# Side-chain requirements of a minibinder against a CpXC domain-containing protein

The surface covered by this minibinder centres on the N-terminal strand of its target, a CpXC domain-containing protein from Chryseobacterium. The strand is rich in isoleucine and offers a backbone edge for pairing, while nearby loop, helix and strand residues form a largely hydrophobic patch.

Target sequence: MAIIIQNQSECPICHTILYDHQNIVMFPAFISNTKDPLYLFNDAGIHYSCLKKHSSGNKALGFMEKVMFKIKPENRICDISKNLIDLPENYLFINLLTSDEKEKLYSFNIMNIDIRNISMWPDRQDFIGTAEQFLVDEKWEFMSSFNYLEYVLEKIKSCP

Starting binder, 67 residues: SNYGFISIRVTEEELRRLVDAAYARGLVDKPASKLTALQQAAYLRSKENDPEFMRQFEEILRELGLI

Predicted structure:
């Protein structure tokens, strides 16, 4: 969750204050992997000019926009069944796992899952194997004692 | 259940009200008076992975008109 204190919080790119008159882009918690090169955009307010100048700025914005679109209640279409997920208790969101297109894990970014459909997911075991290998290879790091990738893995593995 | 996807711009006074409202509900263990403004923001963010905290924090945000 991004909390910007008016006239005190700083842009993570230029390290100067985010003033009220400036064009500021607000990024949610769209990345949980602290090793990801886009992590600097996570939970931040960023000057629009700094975002546009940064070599990864368009990539970060593109991912954030996809995440925010995907999680809207009207857009929560299960990627397994293609049906709307209308009850919060059935909804599992897989956030951005990696920004690296060369990783097998990349194909599992930003997914809406109805937990009732996990047994019918053709790629279930491929996801589990890919995510576990990513952890074994030490490509994942987390903060605040919460390992988001292990949380998602446990949810996927514990379903019938 | 949109925890971590909330983004807000606050004054120092609004931030103090958020921390003190969370404290009054027992969601955090320190009132705003024990923290600087930057510490208050970091303190609330440190709770973002707790679903019960985020559910009640969203209620506080709505009550204060911040979302």

All structures and binding outcomes described here are computed predictions, not measurements.

In the starting complex, binder Ile6, Ile8 and Val10 form backbone hydrogen bonds with target Ala2, Ile4 and Gln6. Binder Phe5 lies against target Pro28, Val67, Ile71 and Phe93, and the binder's three helices cover target Met1, Ile3 and Ile5. Each mutant is made from, and compared with, the best design so far, called the reference. Residues belong to the binder unless assigned to the target.

## 1. Leu44Phe, Glu48Lys and Phe57Ser

Judged against the starting design, this triple mutant's predicted hold on the target is neither firmer nor looser. In the second helix, Phe44 rests on target Ile3 as leucine did. Lys48 exchanges a hydrogen bond to the backbone of target Met1 for one to target Tyr39 and removes a like charge near target Asp43. Ser57, in the third helix, largely withdraws from target Met1. Gains and losses may cancel, and the starting design remains the reference.

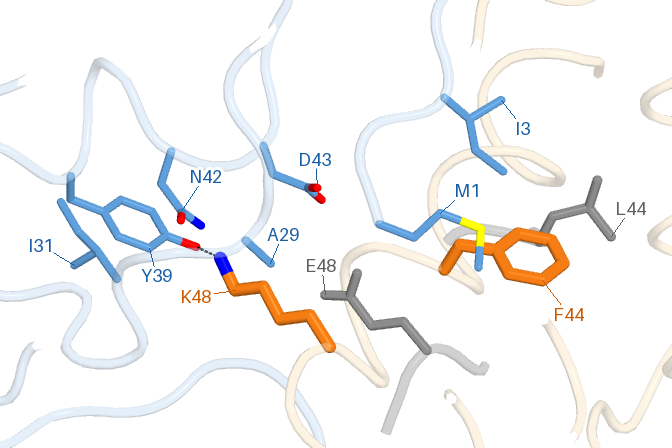
Glu48Lys and Leu44Phe, with old side chains in gray, new ones in orange, and target residues including Met1, Ile3, Tyr39 and Asp43 in blue. Dashes in these pictures mark polar contacts in a single prediction; the discussion ignores those that don't recur across predictions.

## 2. Val10Asn

For the Val10Asn mutant, the computed strength of binding shrinks. This strand residue keeps its backbone hydrogen bonds to target Ile4 and Gln6, so lost pairing is not the explanation. A polar amide is probably ill suited to the neighbourhood of the target's isoleucines.

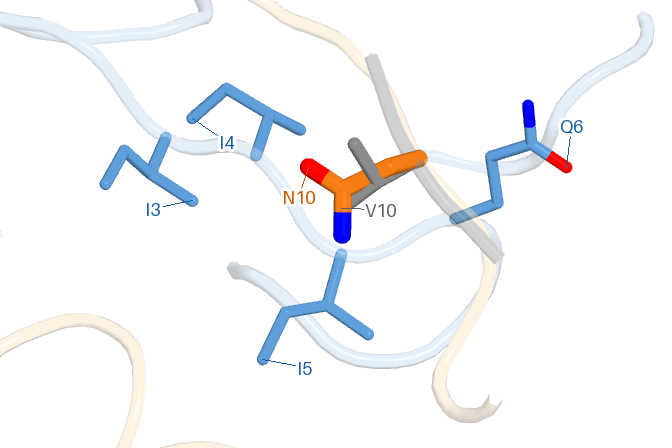
Val10Asn beside target Ile3, Ile4, Ile5 and Gln6.

## 3. Glu12Asp

Glu12Asp is expected to leave binding essentially unchanged. The shorter acid, in the first helix, still hydrogen bonds to target Gln8 but no longer lies against it, suggesting that this packing contributes little. Glu12 is retained.

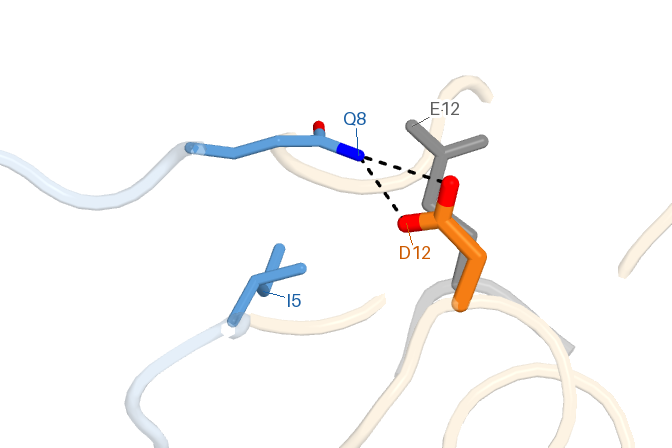
Glu12Asp with target Ile5 and Gln8.

## 4. Ile8Gly, Val10Ala and Leu15Lys

With Ile8Gly, Val10Ala and Leu15Lys on the binder, predicted affinity falls far below that of the reference. The mutant cannot be placed reliably on the target, so its contacts are unknown. Previously Ile8 covered target Ile3, and Leu15, in the first helix, covered target Ile5. Trimming the strand's side chains while adding a charge plausibly dismantles this hydrophobic cluster, although the three effects cannot be separated.

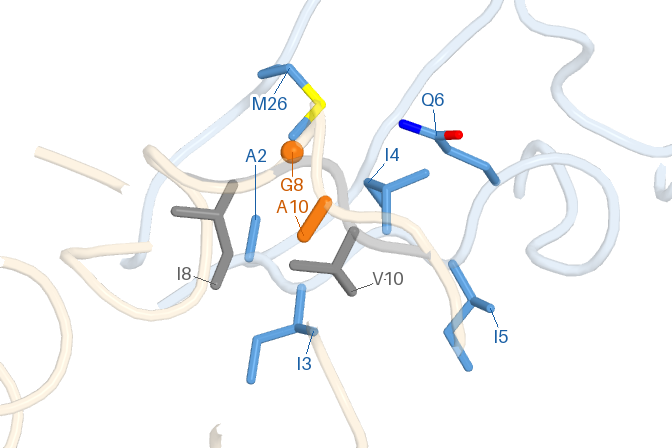
Ile8Gly and Val10Ala, laid onto the reference pose, with target Ala2 to Gln6 and Met26.

## 5. Asn2Glu, Phe5Val and Leu44Trp

Against the reference, this mutant's modelled hold is much looser. In the N-terminal loop, Glu2 loses the hydrogen bond to target Arg76. Val5 keeps target Pro28 and Ile71 and reaches target Met68, but gives up target Val67 and Phe93. Trp44 still meets target Ile3, whereas Ala41 and Arg45 no longer do. Poorer filling of the hydrophobic patch is a reasonable explanation, but no single mutation is isolated.

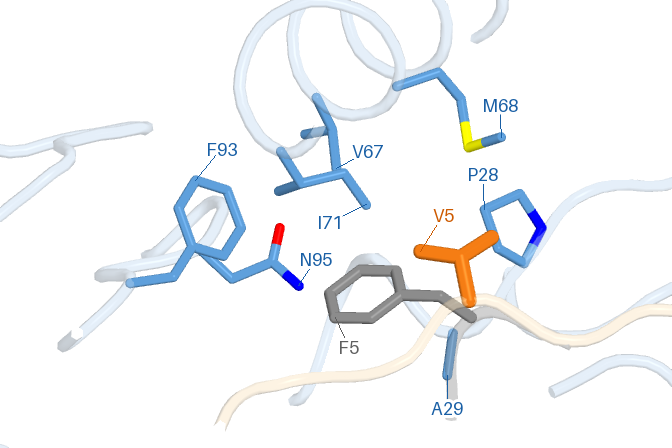
Phe5Val among target Pro28, Val67, Met68, Ile71 and Phe93.

## 6. Tyr3Phe, Val10Ile and Phe57Lys

For this combination, the predicted strength of binding declines. Phe3 reaches target Tyr91 and Phe93, where tyrosine had no lasting partner, Ile10 adds contact with target Ile3, and Lys57 stays on target Met1. However, Ile8 leaves target Ile3, and Gly4 loses its backbone hydrogen bonds to target Met1 and Ala29. The new packing may come at the expense of better existing interactions.

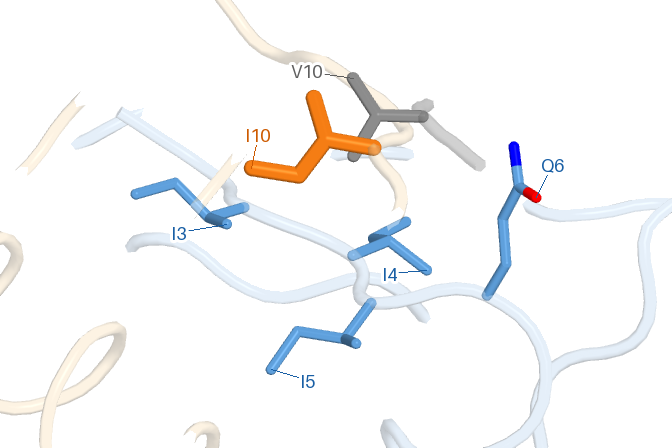
Val10Ile beside target Ile3, Ile4, Ile5 and Gln6.

## 7. Arg9Tyr

The prediction is that Arg9Tyr strengthens binding. Arginine at this strand position lay on target Ile4 and Ile24. Tyrosine keeps these partners, extends to target Gln6, Asp20 and Met26, and hydrogen bonds to the backbone of target Leu18, Tyr19 and Asp20, while its own backbone bonds to target Gln6. The site appears to suit a rigid ring that covers nonpolar surface and presents a hydroxyl to the loop beyond. This mutant becomes the reference.

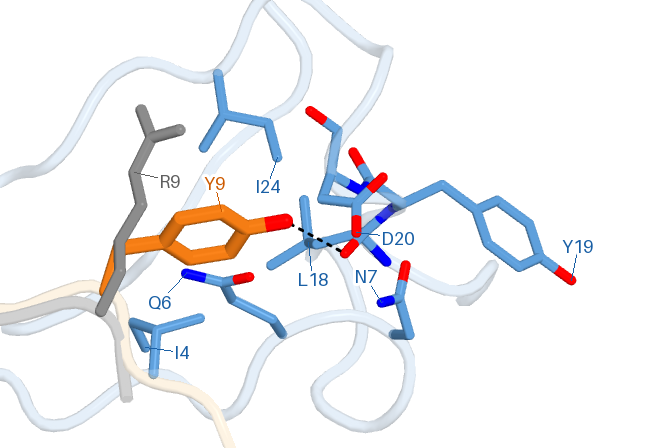
Arg9Tyr with target Ile4, Gln6, Leu18, Tyr19, Asp20 and Ile24.

## 8. Glu48Gln, Asn49His and Phe57Val

With Glu48Gln, Asn49His and Phe57Val, computed affinity increases relative to the reference. Gln48 preserves the bond to the backbone of target Met1 and replaces the like-charge approach to target Asp43 with a hydrogen bond. His49, in a loop, rests on target Phe146 as asparagine did, and Val57 only grazes target Met1, which phenylalanine covered. Relief of repulsion is a plausible cause, but the credit belongs to the set, and all three mutations are carried forward.

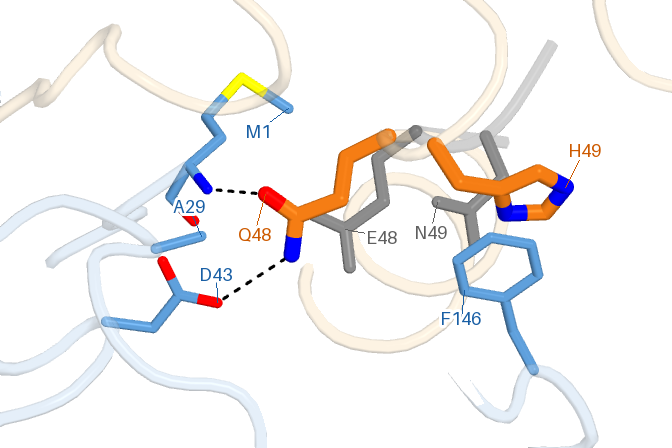
Glu48Gln and Asn49His with target Met1, Ala29, Asp43 and Phe146.

## 9. Tyr3Asn

Judged against the reference, the Tyr3Asn mutant's predicted hold is firmer. Tyrosine made no persistent contact, whereas asparagine settles against target Ile71 and Tyr91. The backbone of Ser1 now bonds to target Arg76 and Phe5 reaches target Ala29, although Gly4 loses its backbone bonds to the target. The smaller residue seems to let the loop seat differently, and Asn3 joins the reference.

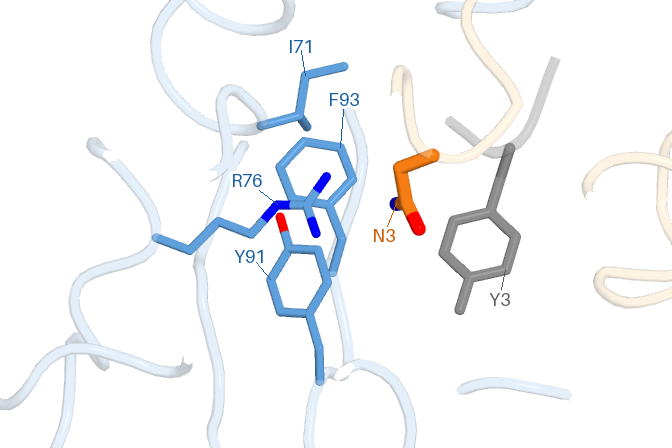
Tyr3Asn with target Ile71, Arg76, Tyr91 and Phe93.

## 10. Ile6Ala

For Ile6Ala, the modelled strength of binding shrinks sharply. Isoleucine at the start of the strand covered target Met1 and paired with target Ala2. Alanine scarcely reaches the former and loses the pairing, and contacts of Ser1, Asn3 and Phe5 also lapse. A bulky, branched side chain probably anchors both strand and loop, a role that new contacts between Ser7 and target Ala2 do not replace.

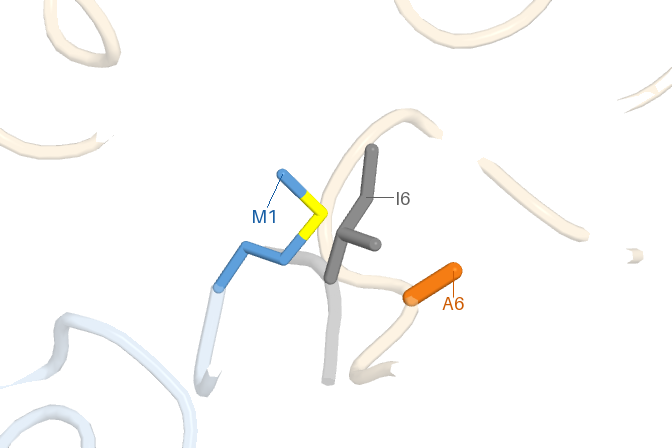
Ile6Ala beside target Met1.

## 11. Ala37Arg

Ala37Arg is expected to weaken binding. Alanine, in the second helix, only brushes target Ile5 and Gln8, while arginine lies against both and hydrogen bonds to the glutamine. These added contacts do not explain the result, though confining a flexible, charged side chain beside nonpolar surface may carry a cost.

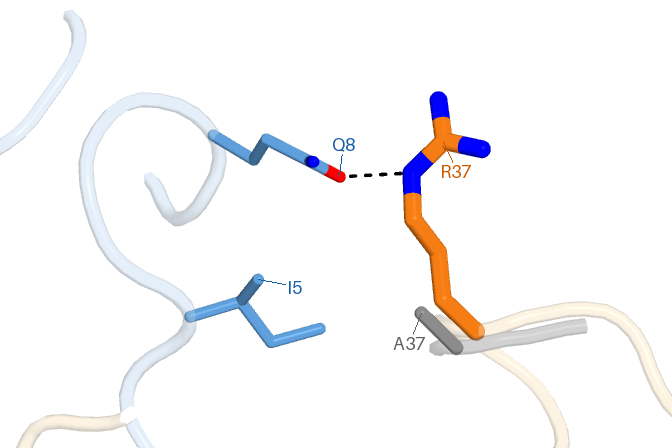
Ala37Arg with target Ile5 and Gln8.

## 12. Tyr9Val

With Tyr9Val on the binder, predicted affinity decreases. Valine still touches target Ile4, Gln6 and Met26, but loses target Ile24 and Asp20 along with the hydrogen bonds to the target's Leu18 to Asp20 loop. This supports the inference that tyrosine's reach and hydroxyl offer more than a small hydrophobic residue can.

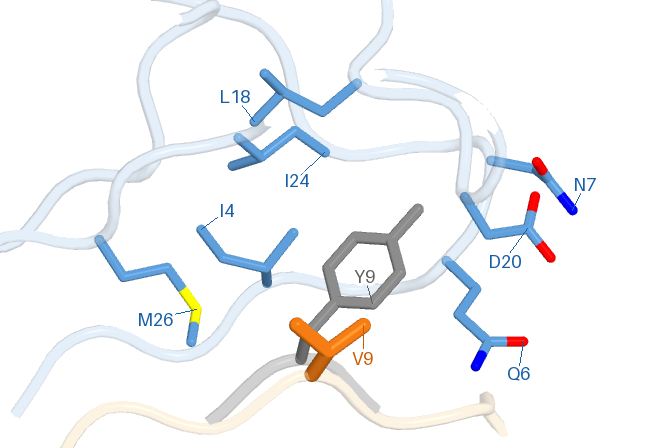
Tyr9Val with target Ile4, Gln6, Asp20, Ile24 and Met26.

## 13. Ile8Arg

Compared with the reference, the Ile8Arg mutant's computed hold is far looser. Backbone pairing with target Ala2 and Ile4 survives, but neither position 8 nor Leu44 now covers target Ile3. A charged side chain apparently disrupts the hydrophobic cluster, and pairing alone does not compensate.

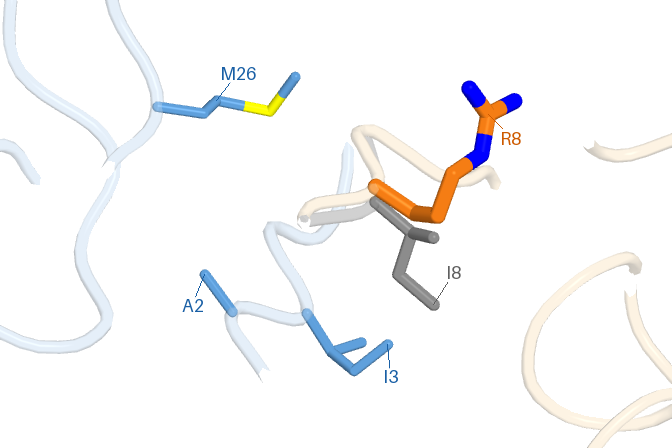
Ile8Arg with target Ala2, Ile3 and Met26.

## 14. Asn3Leu, Ile6Val and Ile8Arg

For this triple mutant, the predicted strength of binding drops steeply. Leu3 leaves target Ile71 and Tyr91, Val6 keeps only marginal contact with target Met1 and Ala2, and Arg8 again fails to cover target Ile3. Since Ile8Arg alone produces a large loss, little can be concluded about the other two mutations.

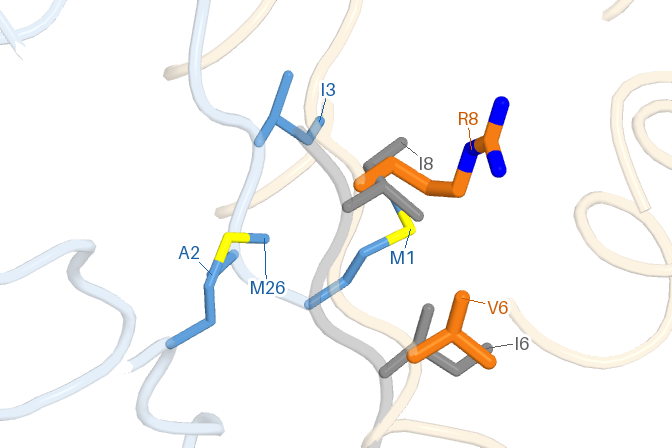
Ile8Arg and Ile6Val with target Met1, Ala2, Ile3 and Met26.

## 15. Leu15Trp

The expectation is that Leu15Trp greatly weakens binding. Tryptophan contacts target Ile3 and Ile5, as leucine does in the reference, but the interface rearranges elsewhere. Ile6 leaves target Met1 and Asn3 leaves target Ile71, while gains include a salt bridge from Arg45 to target Asp43. The indole may be too large for this space and displace the binder.

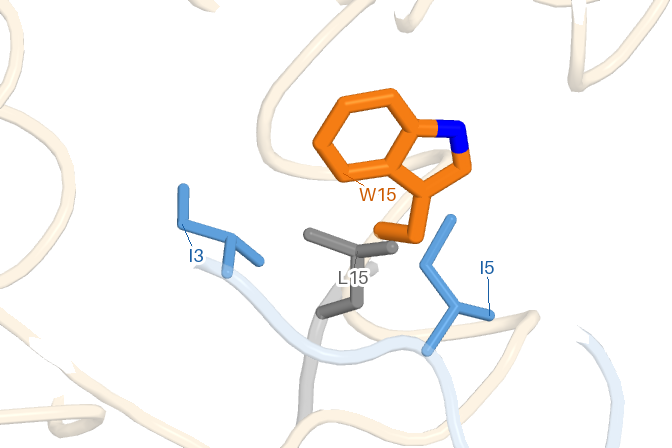
Leu15Trp against target Ile3 and Ile5.

## 16. Asn3Pro, Ser7Val and Tyr9Arg

With Asn3Pro, Ser7Val and Tyr9Arg, modelled affinity is lower than that of the reference. Val7 keeps the strand's contact with target Met26 and adds target Ala2 and Pro28. Pro3, however, disengages, and Arg9 retains only target Ile4 and Gln6. Reversing the favorable Arg9Tyr mutation probably contributes, while the separate effect of Val7 remains unknown.

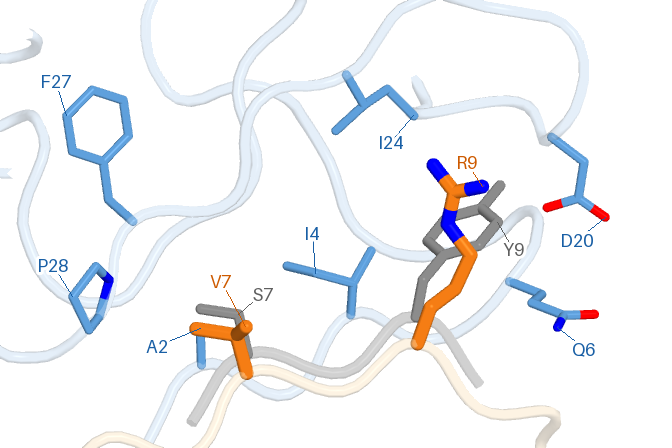
Tyr9Arg and Ser7Val with target Ala2, Ile4, Gln6, Asp20, Ile24 and Pro28.

## 17. Ser7Ala, Val10Glu and Glu12Asp

Judged against the reference, this mutant's predicted hold is much looser. No dependable bound arrangement emerges, so the former contacts of these positions with target Met26, Ile4, Gln6 and Gln8 cannot be followed. Glu12Asp alone was neutral and Val10Asn unfavorable, which makes a carboxylate at position 10 the likeliest cause, although Ser7Ala cannot be excluded.

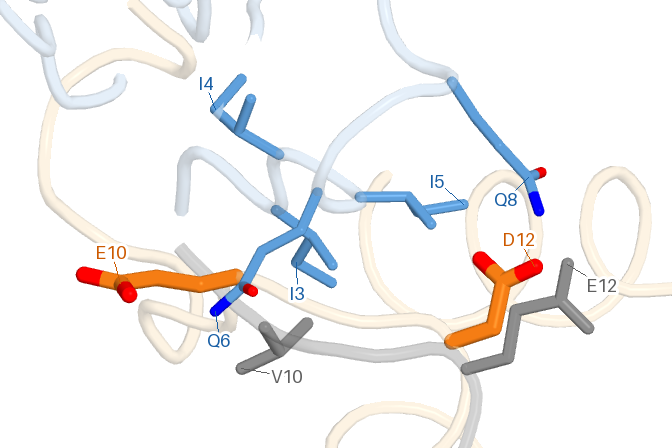
Val10Glu and Glu12Asp, laid onto the reference pose, with target Ile3 to Gln6 and Gln8.

## 18. Ala41Glu

For Ala41Glu, the computed strength of binding persists. Glutamate in the second helix touches target Ile3 as alanine did, perhaps through its methylene groups while the charge stays solvated. With no clear advantage to the change, the reference keeps Ala41.

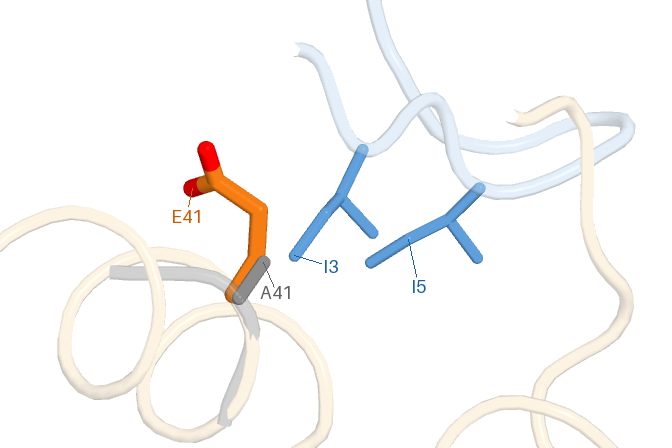
Ala41Glu with target Ile3 and Ile5.

## 19. Asn2Ile

Asn2Ile is predicted to weaken binding. Asparagine only skims target Ile71, and isoleucine finds no stable partner. Nearby, Ser1 loses its bond to target Arg76 and Asn3 leaves target Ile71 and Tyr91, although Gly4 regains its bond to target Met1. Asn2 may therefore act indirectly, by supporting the shape of the loop, and it is retained.

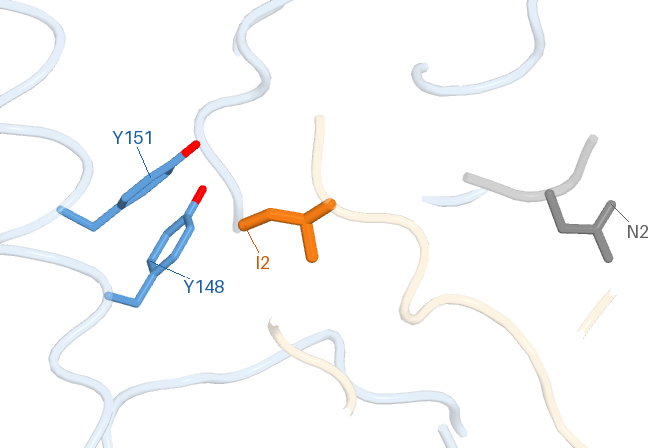
Asn2Ile, with the reference binder laid onto the mutant's pose, and target Tyr148 and Tyr151.

## The resulting design and the target's preferences

The best design overall is mutant 9, which carries Tyr3Asn, Arg9Tyr, Glu48Gln, Asn49His and Phe57Val. Its interface is modelled with confidence, and it is predicted to bind far better than the starting design.

Final sequence: SNNGFISIYVTEEELRRLVDAAYARGLVDKPASKLTALQQAAYLRSKQHDPEFMRQVEEILRELGLI

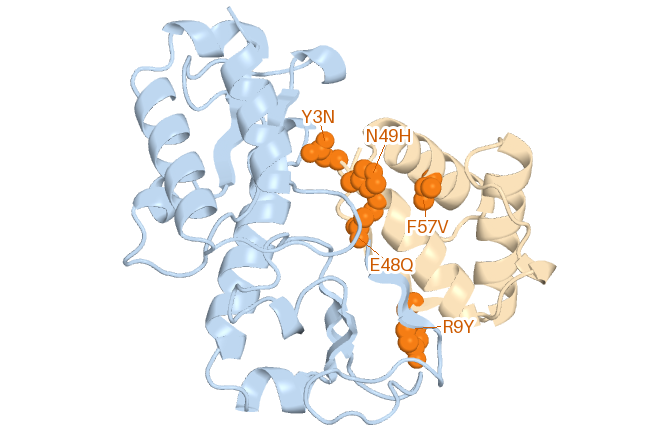
The whole final complex, with the target in pale blue, the binder in pale orange and side chains that differ from the start as orange spheres.

The predictions favor a binder that pairs with the target's N-terminal strand and surrounds target Met1, Ile3 and Ile5 with medium-sized aliphatic side chains. Ile6, Ile8, Val10 and Leu15 appear to form this core. They disfavor truncation at position 6, arginine at 8, a polar residue at 10 and tryptophan's bulk at 15, and intact backbone pairing is not enough to offset an unsuitable side chain.

Around the core, the predictions favor tyrosine over arginine or valine at position 9, where it spans target Ile4 and Ile24 and bonds to the adjoining loop. In the binder's N-terminal loop they favor asparagine at positions 2 and 3. An aromatic Phe5 in the hydrophobic patch and a neutral Gln48 beside target Asp43 also appear preferable, although both rest on combined mutations. Position 12 accepts either acid and position 41 tolerates glutamate, whereas arginine at 37 is best avoided despite the contacts it adds.